# Fitting a minibinder to a bacterial ATPase

An aspartate sits in a loop beside leucine-rich helices on the target, an ATPase with chaperone activity from Pseudomonadota.

Target sequence, possibly a single domain: MFVPMDGEDQQTEIPSSFLALYADARQRLREPLAVVRQRYELCEDLAQLLTGQALGLSQSGTVSDQEVLQRCLAGLRNADSGLSAAEAGWAVQRLAELLGWGWPEPGPQPD

Starting minibinder, 69 residues: SEEELREELRMRLYALIAFLAVVMPIAIEEIVEKFDGGPGEKERLRRALMEIKREIITRLFEEVERALA

Here is the predicted structure of the unmutated complex.
């Protein structure tokens, strides 16, 4: 039997929220899976790196958790970050998840 | 494989550079806020520091690409 086992989801450790960034209207990836995985790992690493800085800013008492996340988003949406606007949004949402902070999914963002 | 390891290193270095792209503006705003000058002088300083940051970040991406090409 050549039919893949239900283990196909095991090869895609990439969250569905990240896969959606690279999916077209028919749910097909616009880039090879290996490329999408590399982008996911980049954005996940970035979110993890940002946790220390974000906590430091929040604990200083000078800015709210929401303002910290907004500043991170603004920095990543800068053209020199190497991320798309969609990837920046995903990374900040992931950062908020890692910190246990509320971060409502934003509406349409300018690219 | 060596190629797979090279690509993994590239992505981790890109994540570090993107991290700098976030933290440098935060530090720049702190510097500008503490600068003893009027609003026009502060805006000029901010613009200059942001341009320096852009140049550093751009150069870092270029160096990683050249080193790992």
């Amino acid at each position: 039997m050549f039919v893949p086992m239900d283990g196909e989801d095991q090869q895609t450790e990439i969250p569905s929220s990240f896969l959606a960034l690279y999916a077209d209207a028919r749910q097909r990836l616009r880039e090879p899976l290996a490329v999408v995985r590399q982008r996911y790992e980049l954005c996940e690493d970035l979110a993890q790196l940002l946790t220390g800085q974000a906590l430091g800013l929040s604990q200083s008492g000078t800015v709210s958790d929401q303002e910290v996340l907004q500043r991170c988003l603004a920095g990543l949406r800068n053209a020199d970050s190497g991320l798309s606007a969609a990837e920046a949004g995903w990374a900040v949402q992931r950062l908020a998840e890692l910190l246990g902070w509320g971060w409502p999914e934003p509406g349409p963002q300018p690219d | 494989s060596e190629e797979e390891l090279r690509e993994e290193l590239r992505m981790r270095l890109y994540a570090l550079i993107a991290f700098l792209a976030v933290v440098m503006p935060i530090a720049i705003e702190e510097i500008v806020e503490k600068f003893d000058g009027g609003p026009g002088e502060k805006e000029r300083l901010r613009r200059a520091l942001m341009e320096i940051k852009r140049e550093i970040i751009t150069r870092l991406f270029e160096e990683v690409e050249r080193a790992l090409a």

The binder's first helix lies along the target's leucines, while its second meets the loop around that aspartate, Asp80. All structures and binding effects here are computed, not measured, and may be mistaken. Each round changes the baseline, the best binder so far.

## Round 1

What do F19R and I26V do together?

Prediction: Binding is predicted to be much weaker, so both changes are dropped. In the baseline's first helix, Phe19 covers target Leu49, Leu50 and Gln53, and Ile26 meets target Leu57. The variant cannot be placed reliably, perhaps because charged arginine suits those leucines poorly.

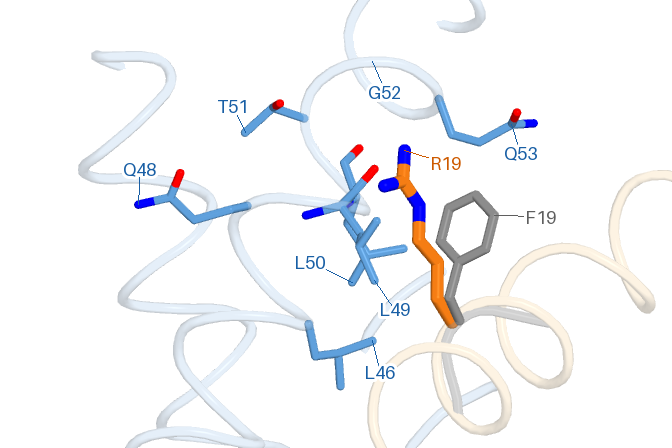
F19R is overlaid on the baseline pose near target Leu49, Leu50 and Gln53, with the old side chain gray, the new orange and target residues blue. These views use one predicted model apiece and draw its polar contacts as dashes; the discussion ignores those that don't recur across predictions.

## Round 2

How does I26V fare alongside R12I?

Prediction: The calculation disfavors the pair, and the baseline stays. Binder Arg12 forms a salt bridge with target Asp45, which isoleucine cannot do, and valine has less reach toward target Leu57. With the variant's pose uncertain, either could matter.

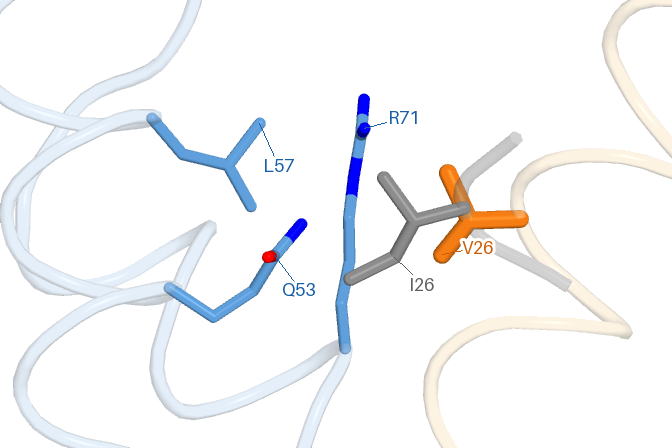
I26V is shown near target Gln53, Leu57 and Arg71.

## Round 3

What follows from F19Y and A21S?

Prediction: This variant is expected to be a much stronger binder and becomes the baseline. Each change adds a hydroxyl to the first helix. Tyr19 keeps target Leu49 and Leu50 but leaves Gln53, while Ser21 rests against target Ser81 as alanine does. These contacts do not explain so large a gain.

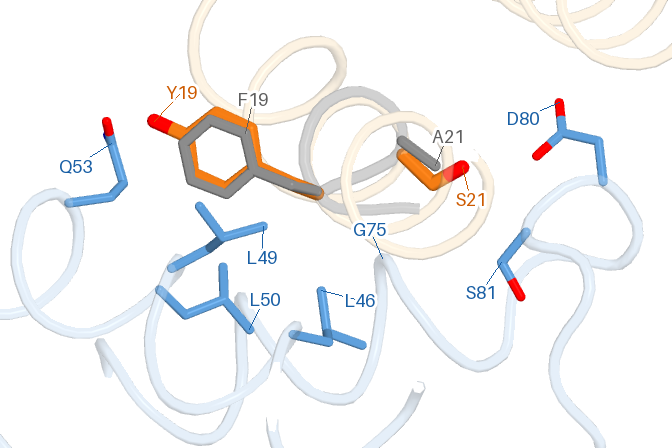
F19Y and A21S appear with target Leu49, Leu50, Gln53 and Ser81.

## Round 4

How does the complex respond to A15R and I57Y?

Prediction: They are predicted to destabilize it greatly and are discarded. Binder Ala15 lies against target Leu46, and second-helix Ile57 against target Asp80. No dependable pose emerges for the variant, whose larger side chains may crowd these spots.

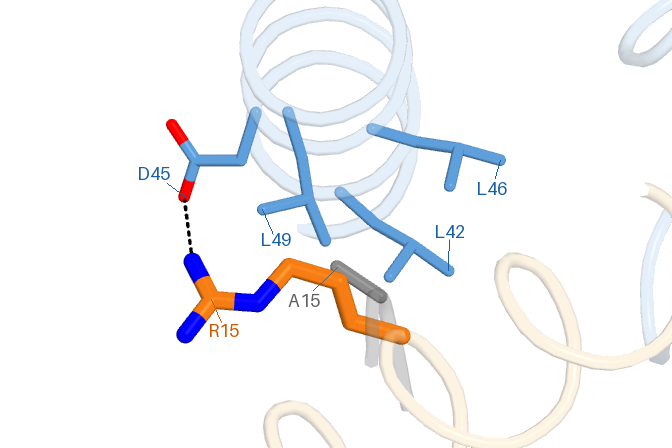
A15R is drawn among target Leu42, Asp45, Leu46 and Leu49.

## Round 5

What happens with M11E and F61Y?

Prediction: Predicted binding is far weaker, and neither is kept. Binder Met11 contacts target Gln38 and Leu42. Glu11 instead meets target Glu41 and Leu42, hydrogen bonding to the latter's backbone, but brings negative charge close to target Asp45.

On the second helix, Tyr61 trades phenylalanine's packing against target Ser81 and Gly82 for hydrogen bonds to their backbone. Binder Ile26 also loses target Arg71. Repulsion and lost packing may outweigh the new bonds.

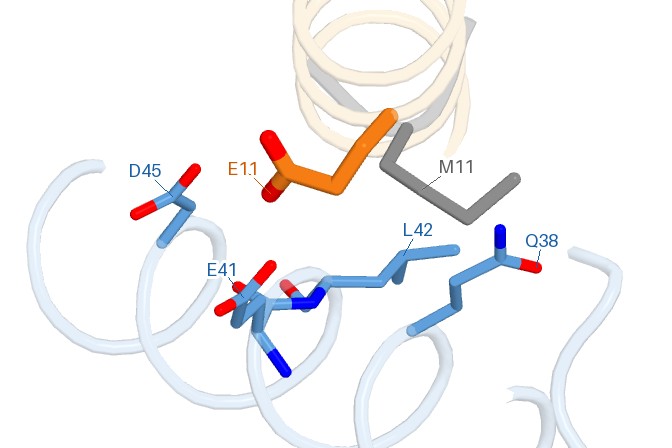
M11E appears beside target Gln38, Glu41, Leu42 and Asp45.

## Round 6

Where do E7S and A18W lead?

Prediction: The calculation strongly disfavors them, leaving the baseline unchanged. Binder Glu7 only grazes target Gln38, whereas Ala18 sits against target Leu46. Tryptophan's bulk is the likelier cause, though the variant has no trustworthy pose to check.

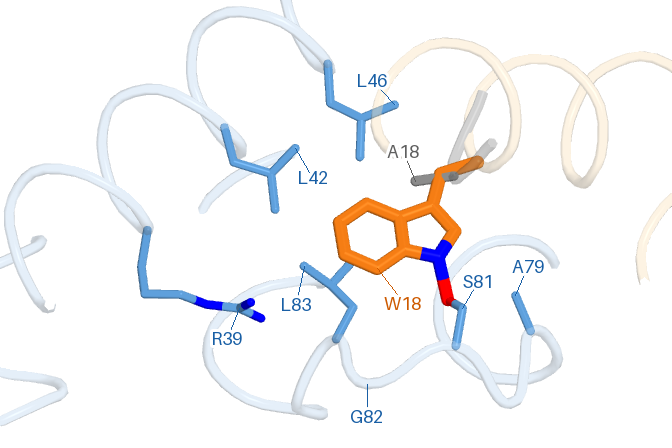
A18W is shown with target Leu42, Leu46, Ser81 and Leu83.

## Round 7

What if F61Y comes with K53L?

Prediction: A much weaker binder is expected, so both are set aside. Leucine cannot replace the salt bridge from second-helix Lys53 to target Asp80, and tyrosine may again disturb packing at target Ser81 and Gly82. How the variant would sit remains unresolved.

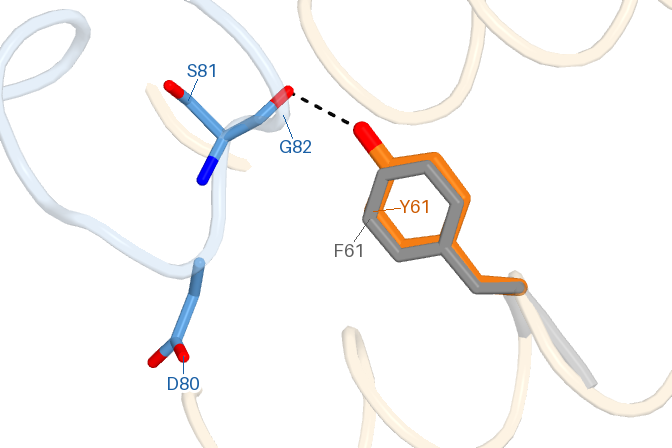
F61Y is drawn beside target Asp80, Ser81 and Gly82.

## Round 8

What is the effect of V22I and F61I?

Prediction: The pair is predicted to diminish binding sharply and is dropped. Binder Val22 nestles among target Leu50, Cys72, Gly75 and Leu76, where an extra carbon may not fit. Ile61 lacks the flat ring that lies on target Ser81 and Gly82. No reliable pose separates these explanations.

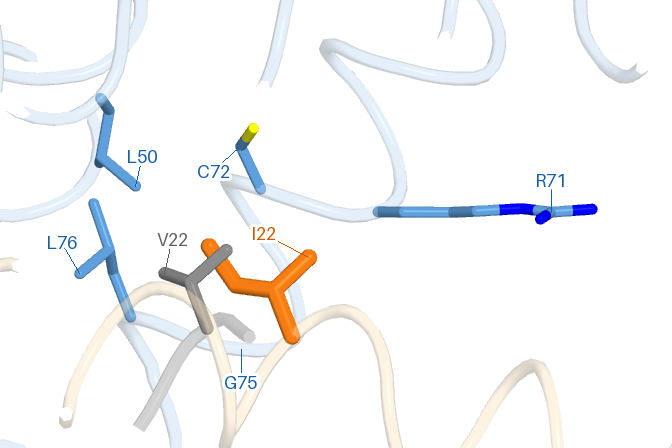
V22I appears among target Leu50, Cys72, Gly75 and Leu76.

## Round 9

How do R12Y and A18Q compare with the baseline?

Prediction: Predicted binding is much weaker, and the baseline holds. Tyrosine removes the charge that pairs with target Asp45, while glutamine puts a longer, polar side chain by target Leu46. The variant's placement is uncertain, but crowding at binder position 18 would also fit round 6.

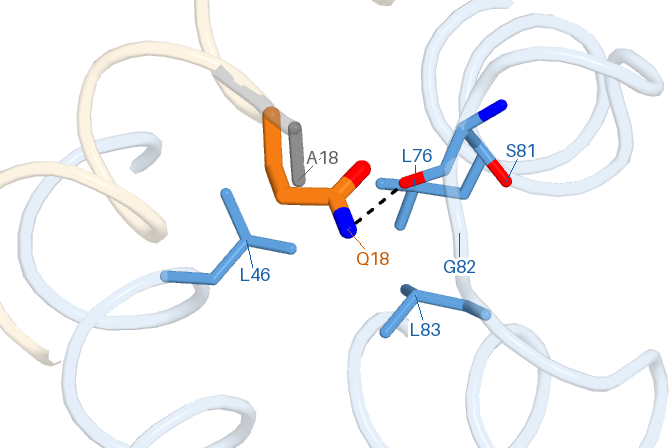
A18Q is shown near target Leu46, Leu76, Ser81 and Leu83.

## Round 10

What comes of L16R and P25F?

Prediction: Together they are predicted to boost binding, and both enter the baseline. Arg16 preserves leucine's contact with target Leu49 and adds a salt bridge to target Asp45. Where Pro25 has no steady partner, Phe25 lies over target Ala74 and Gly75, whose small size can let a ring approach closely. Removing proline may also steady the first helix. Binder Ser21 loses its packing against target Ser81.

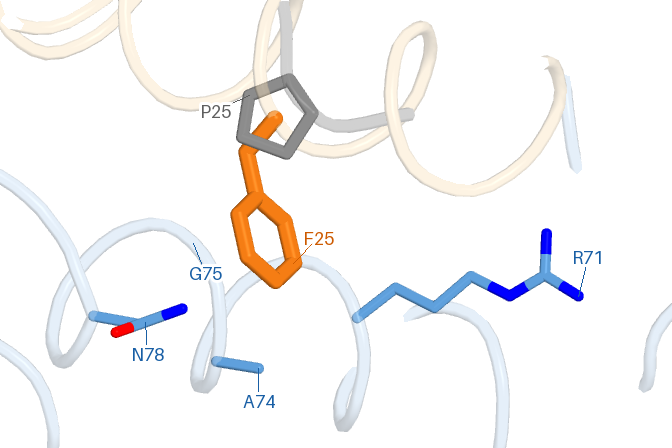
P25F is drawn with target Arg71, Ala74, Gly75 and Asn78.

## Round 11

What do A18S and R54T bring?

Prediction: The changes are predicted to stabilize the complex and are carried forward. Ser18 retains alanine's contact with target Leu46 and hydrogen bonds to the backbone of target Ser81. On the second helix, Thr54 touches target Asp80, as arginine does, and adds a hydrogen bond to it. Small hydroxyl side chains seem to suit this loop, though neither change is isolated.

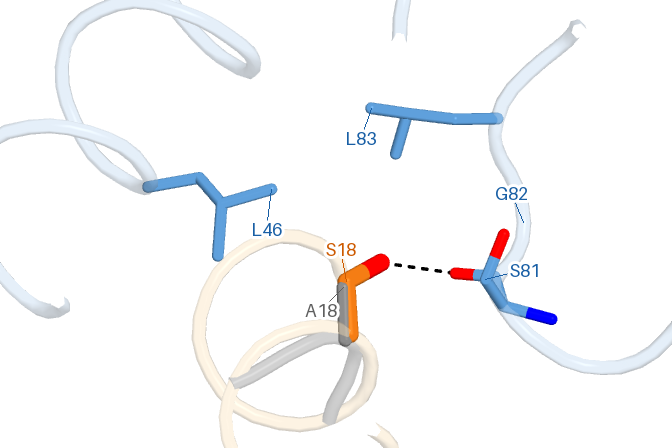
A18S appears beside target Leu46, Ser81, Gly82 and Leu83.

## Round 12

How do S21L and K53Q play out?

Prediction: They are heavily disfavored by the calculation, and neither stays. Baseline Ser21 now hydrogen bonds to target Asp80; Leu21 instead rests against target Gly75 and Ser81. Binder Lys53 bonds to target Asn78 and Asp80, whereas glutamine merely brushes Asn78. Packing at target Leu42, Arg71 and Gly82 also thins. Taking polar partners from Asp80 is a plausible cause.

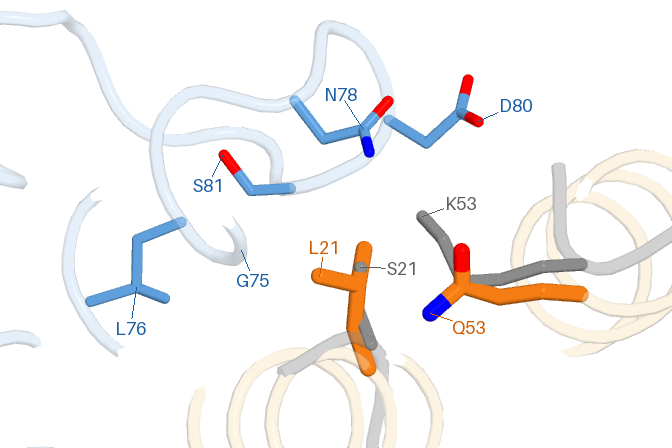
S21L and K53Q are shown with target Gly75, Asn78, Asp80 and Ser81.

## Round 13

What results from Y19M and K53Y?

Prediction: The variant is expected to be a far weaker binder and is discarded. Methionine removes the ring covering target Leu49 and Leu50, and tyrosine removes the positive charge beside target Asp80. Either loss could explain why no convincing pose appears.

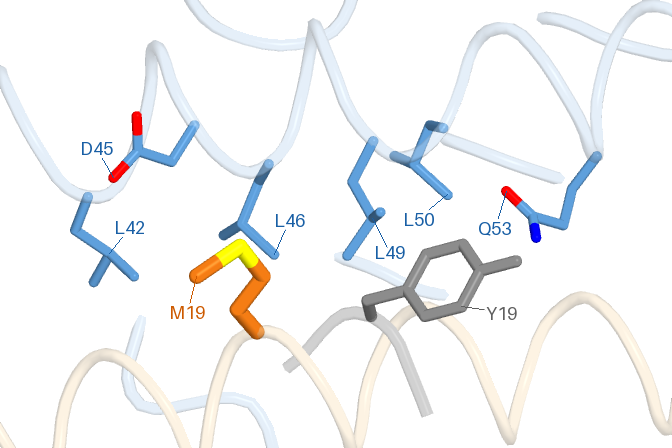
Y19M is drawn near target Leu46, Leu49, Leu50 and Gln53.

## Round 14

What about Y14L with K53V?

Prediction: These are predicted to diminish binding greatly, so the baseline remains. Binder Tyr14 leans on target Leu42, and valine cannot reproduce lysine's bonds to target Asn78 and Asp80. The new contacts are uncertain. Every Lys53 replacement fares poorly, suggesting its charge matters, although each comes with another change.

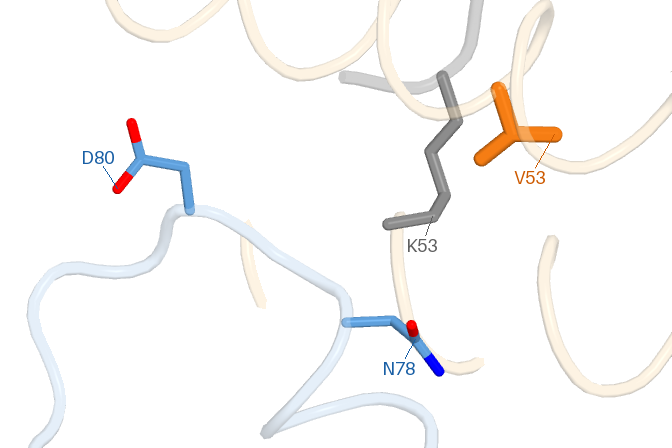
K53V appears next to target Asn78 and Asp80.

## Round 15

How do R12K and F25H affect binding?

Prediction: Predicted binding is about the same, and the baseline is retained. Binder Arg12 now only skims target Asp45, as does lysine. His25 keeps the contacts with target Ala74 and Gly75 and hydrogen bonds to target Asn78, while binder Lys53 loses its bond there. Binder Ile26 gains target Cys72, and binder Ala15 loses target Leu42. These exchanges may cancel.

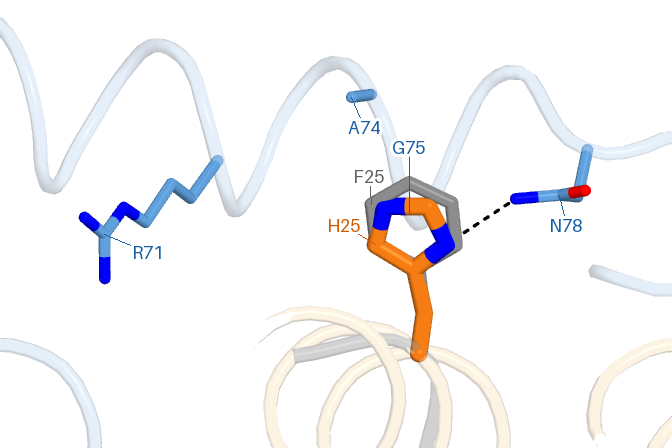
F25H is shown beside target Ala74, Gly75 and Asn78.

## Round 16

What do R16N and E33Q do?

Prediction: The calculation has no clear preference, so neither is adopted. Asn16 gives up the salt bridge to target Asp45 and scarcely reaches target Leu49, and binder Ala15 loses target Leu42. Binder position 33 hardly meets target Arg71 either way. The bridge thus seems dispensable, hinting that P25F may matter more in round 10.

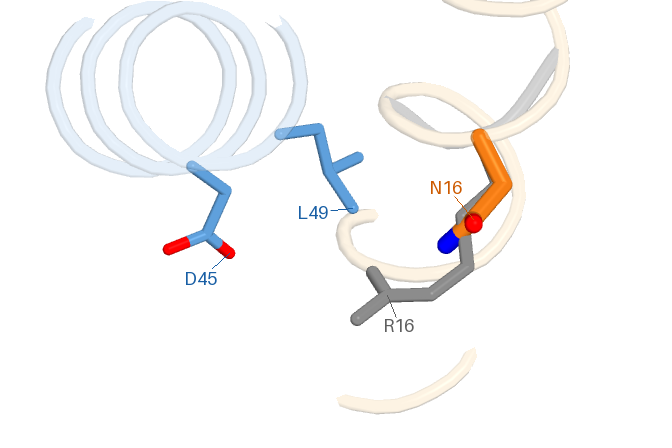
R16N is drawn with target Asp45 and Leu49.

## What this target wants

The best design comes from round 11 and carries L16R, A18S, F19Y, A21S, P25F and R54T. Its interface is confidently modelled, and it is expected to be a much stronger binder than the start.

Final sequence: SEEELREELRMRLYARISYLSVVMFIAIEEIVEKFDGGPGEKERLRRALMEIKTEIITRLFEEVERALA

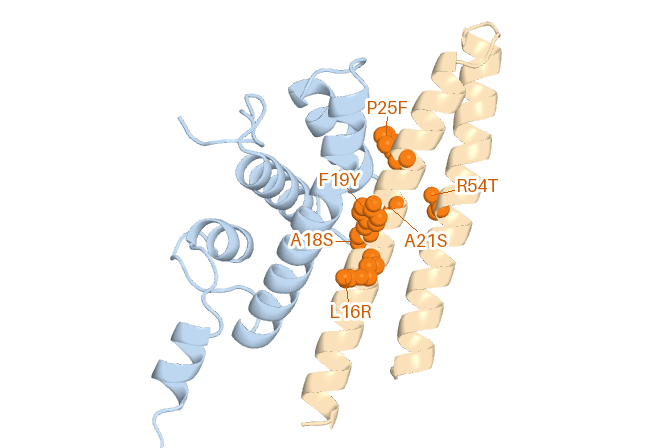
The final complex shows the target in pale blue and the binder in pale orange, with side chains that differ from the start as orange spheres.

Along the binder's first helix, the predictions favor nonpolar packing: Met11 and Tyr14 on target Leu42, Tyr19 on target Leu49 and Leu50, Val22 near target Leu76, and Ile26 on target Leu57. Binder positions 15 and 18 appear to need small side chains, while position 25 accepts either a phenylalanine or a histidine ring.

At the target's loop, they favor polar partners: binder Ser21, Lys53 and Thr54 around target Asp80, and binder Ser18 at the backbone of target Ser81, with binder Ile57 and Phe61 packed alongside.

Because changes come in pairs, individual lessons remain inferences. Still, the predictions argue against added bulk at binder positions 15, 18, 21 and 22, charge at 19, an acid at 11, and replacing Lys53 or Phe61.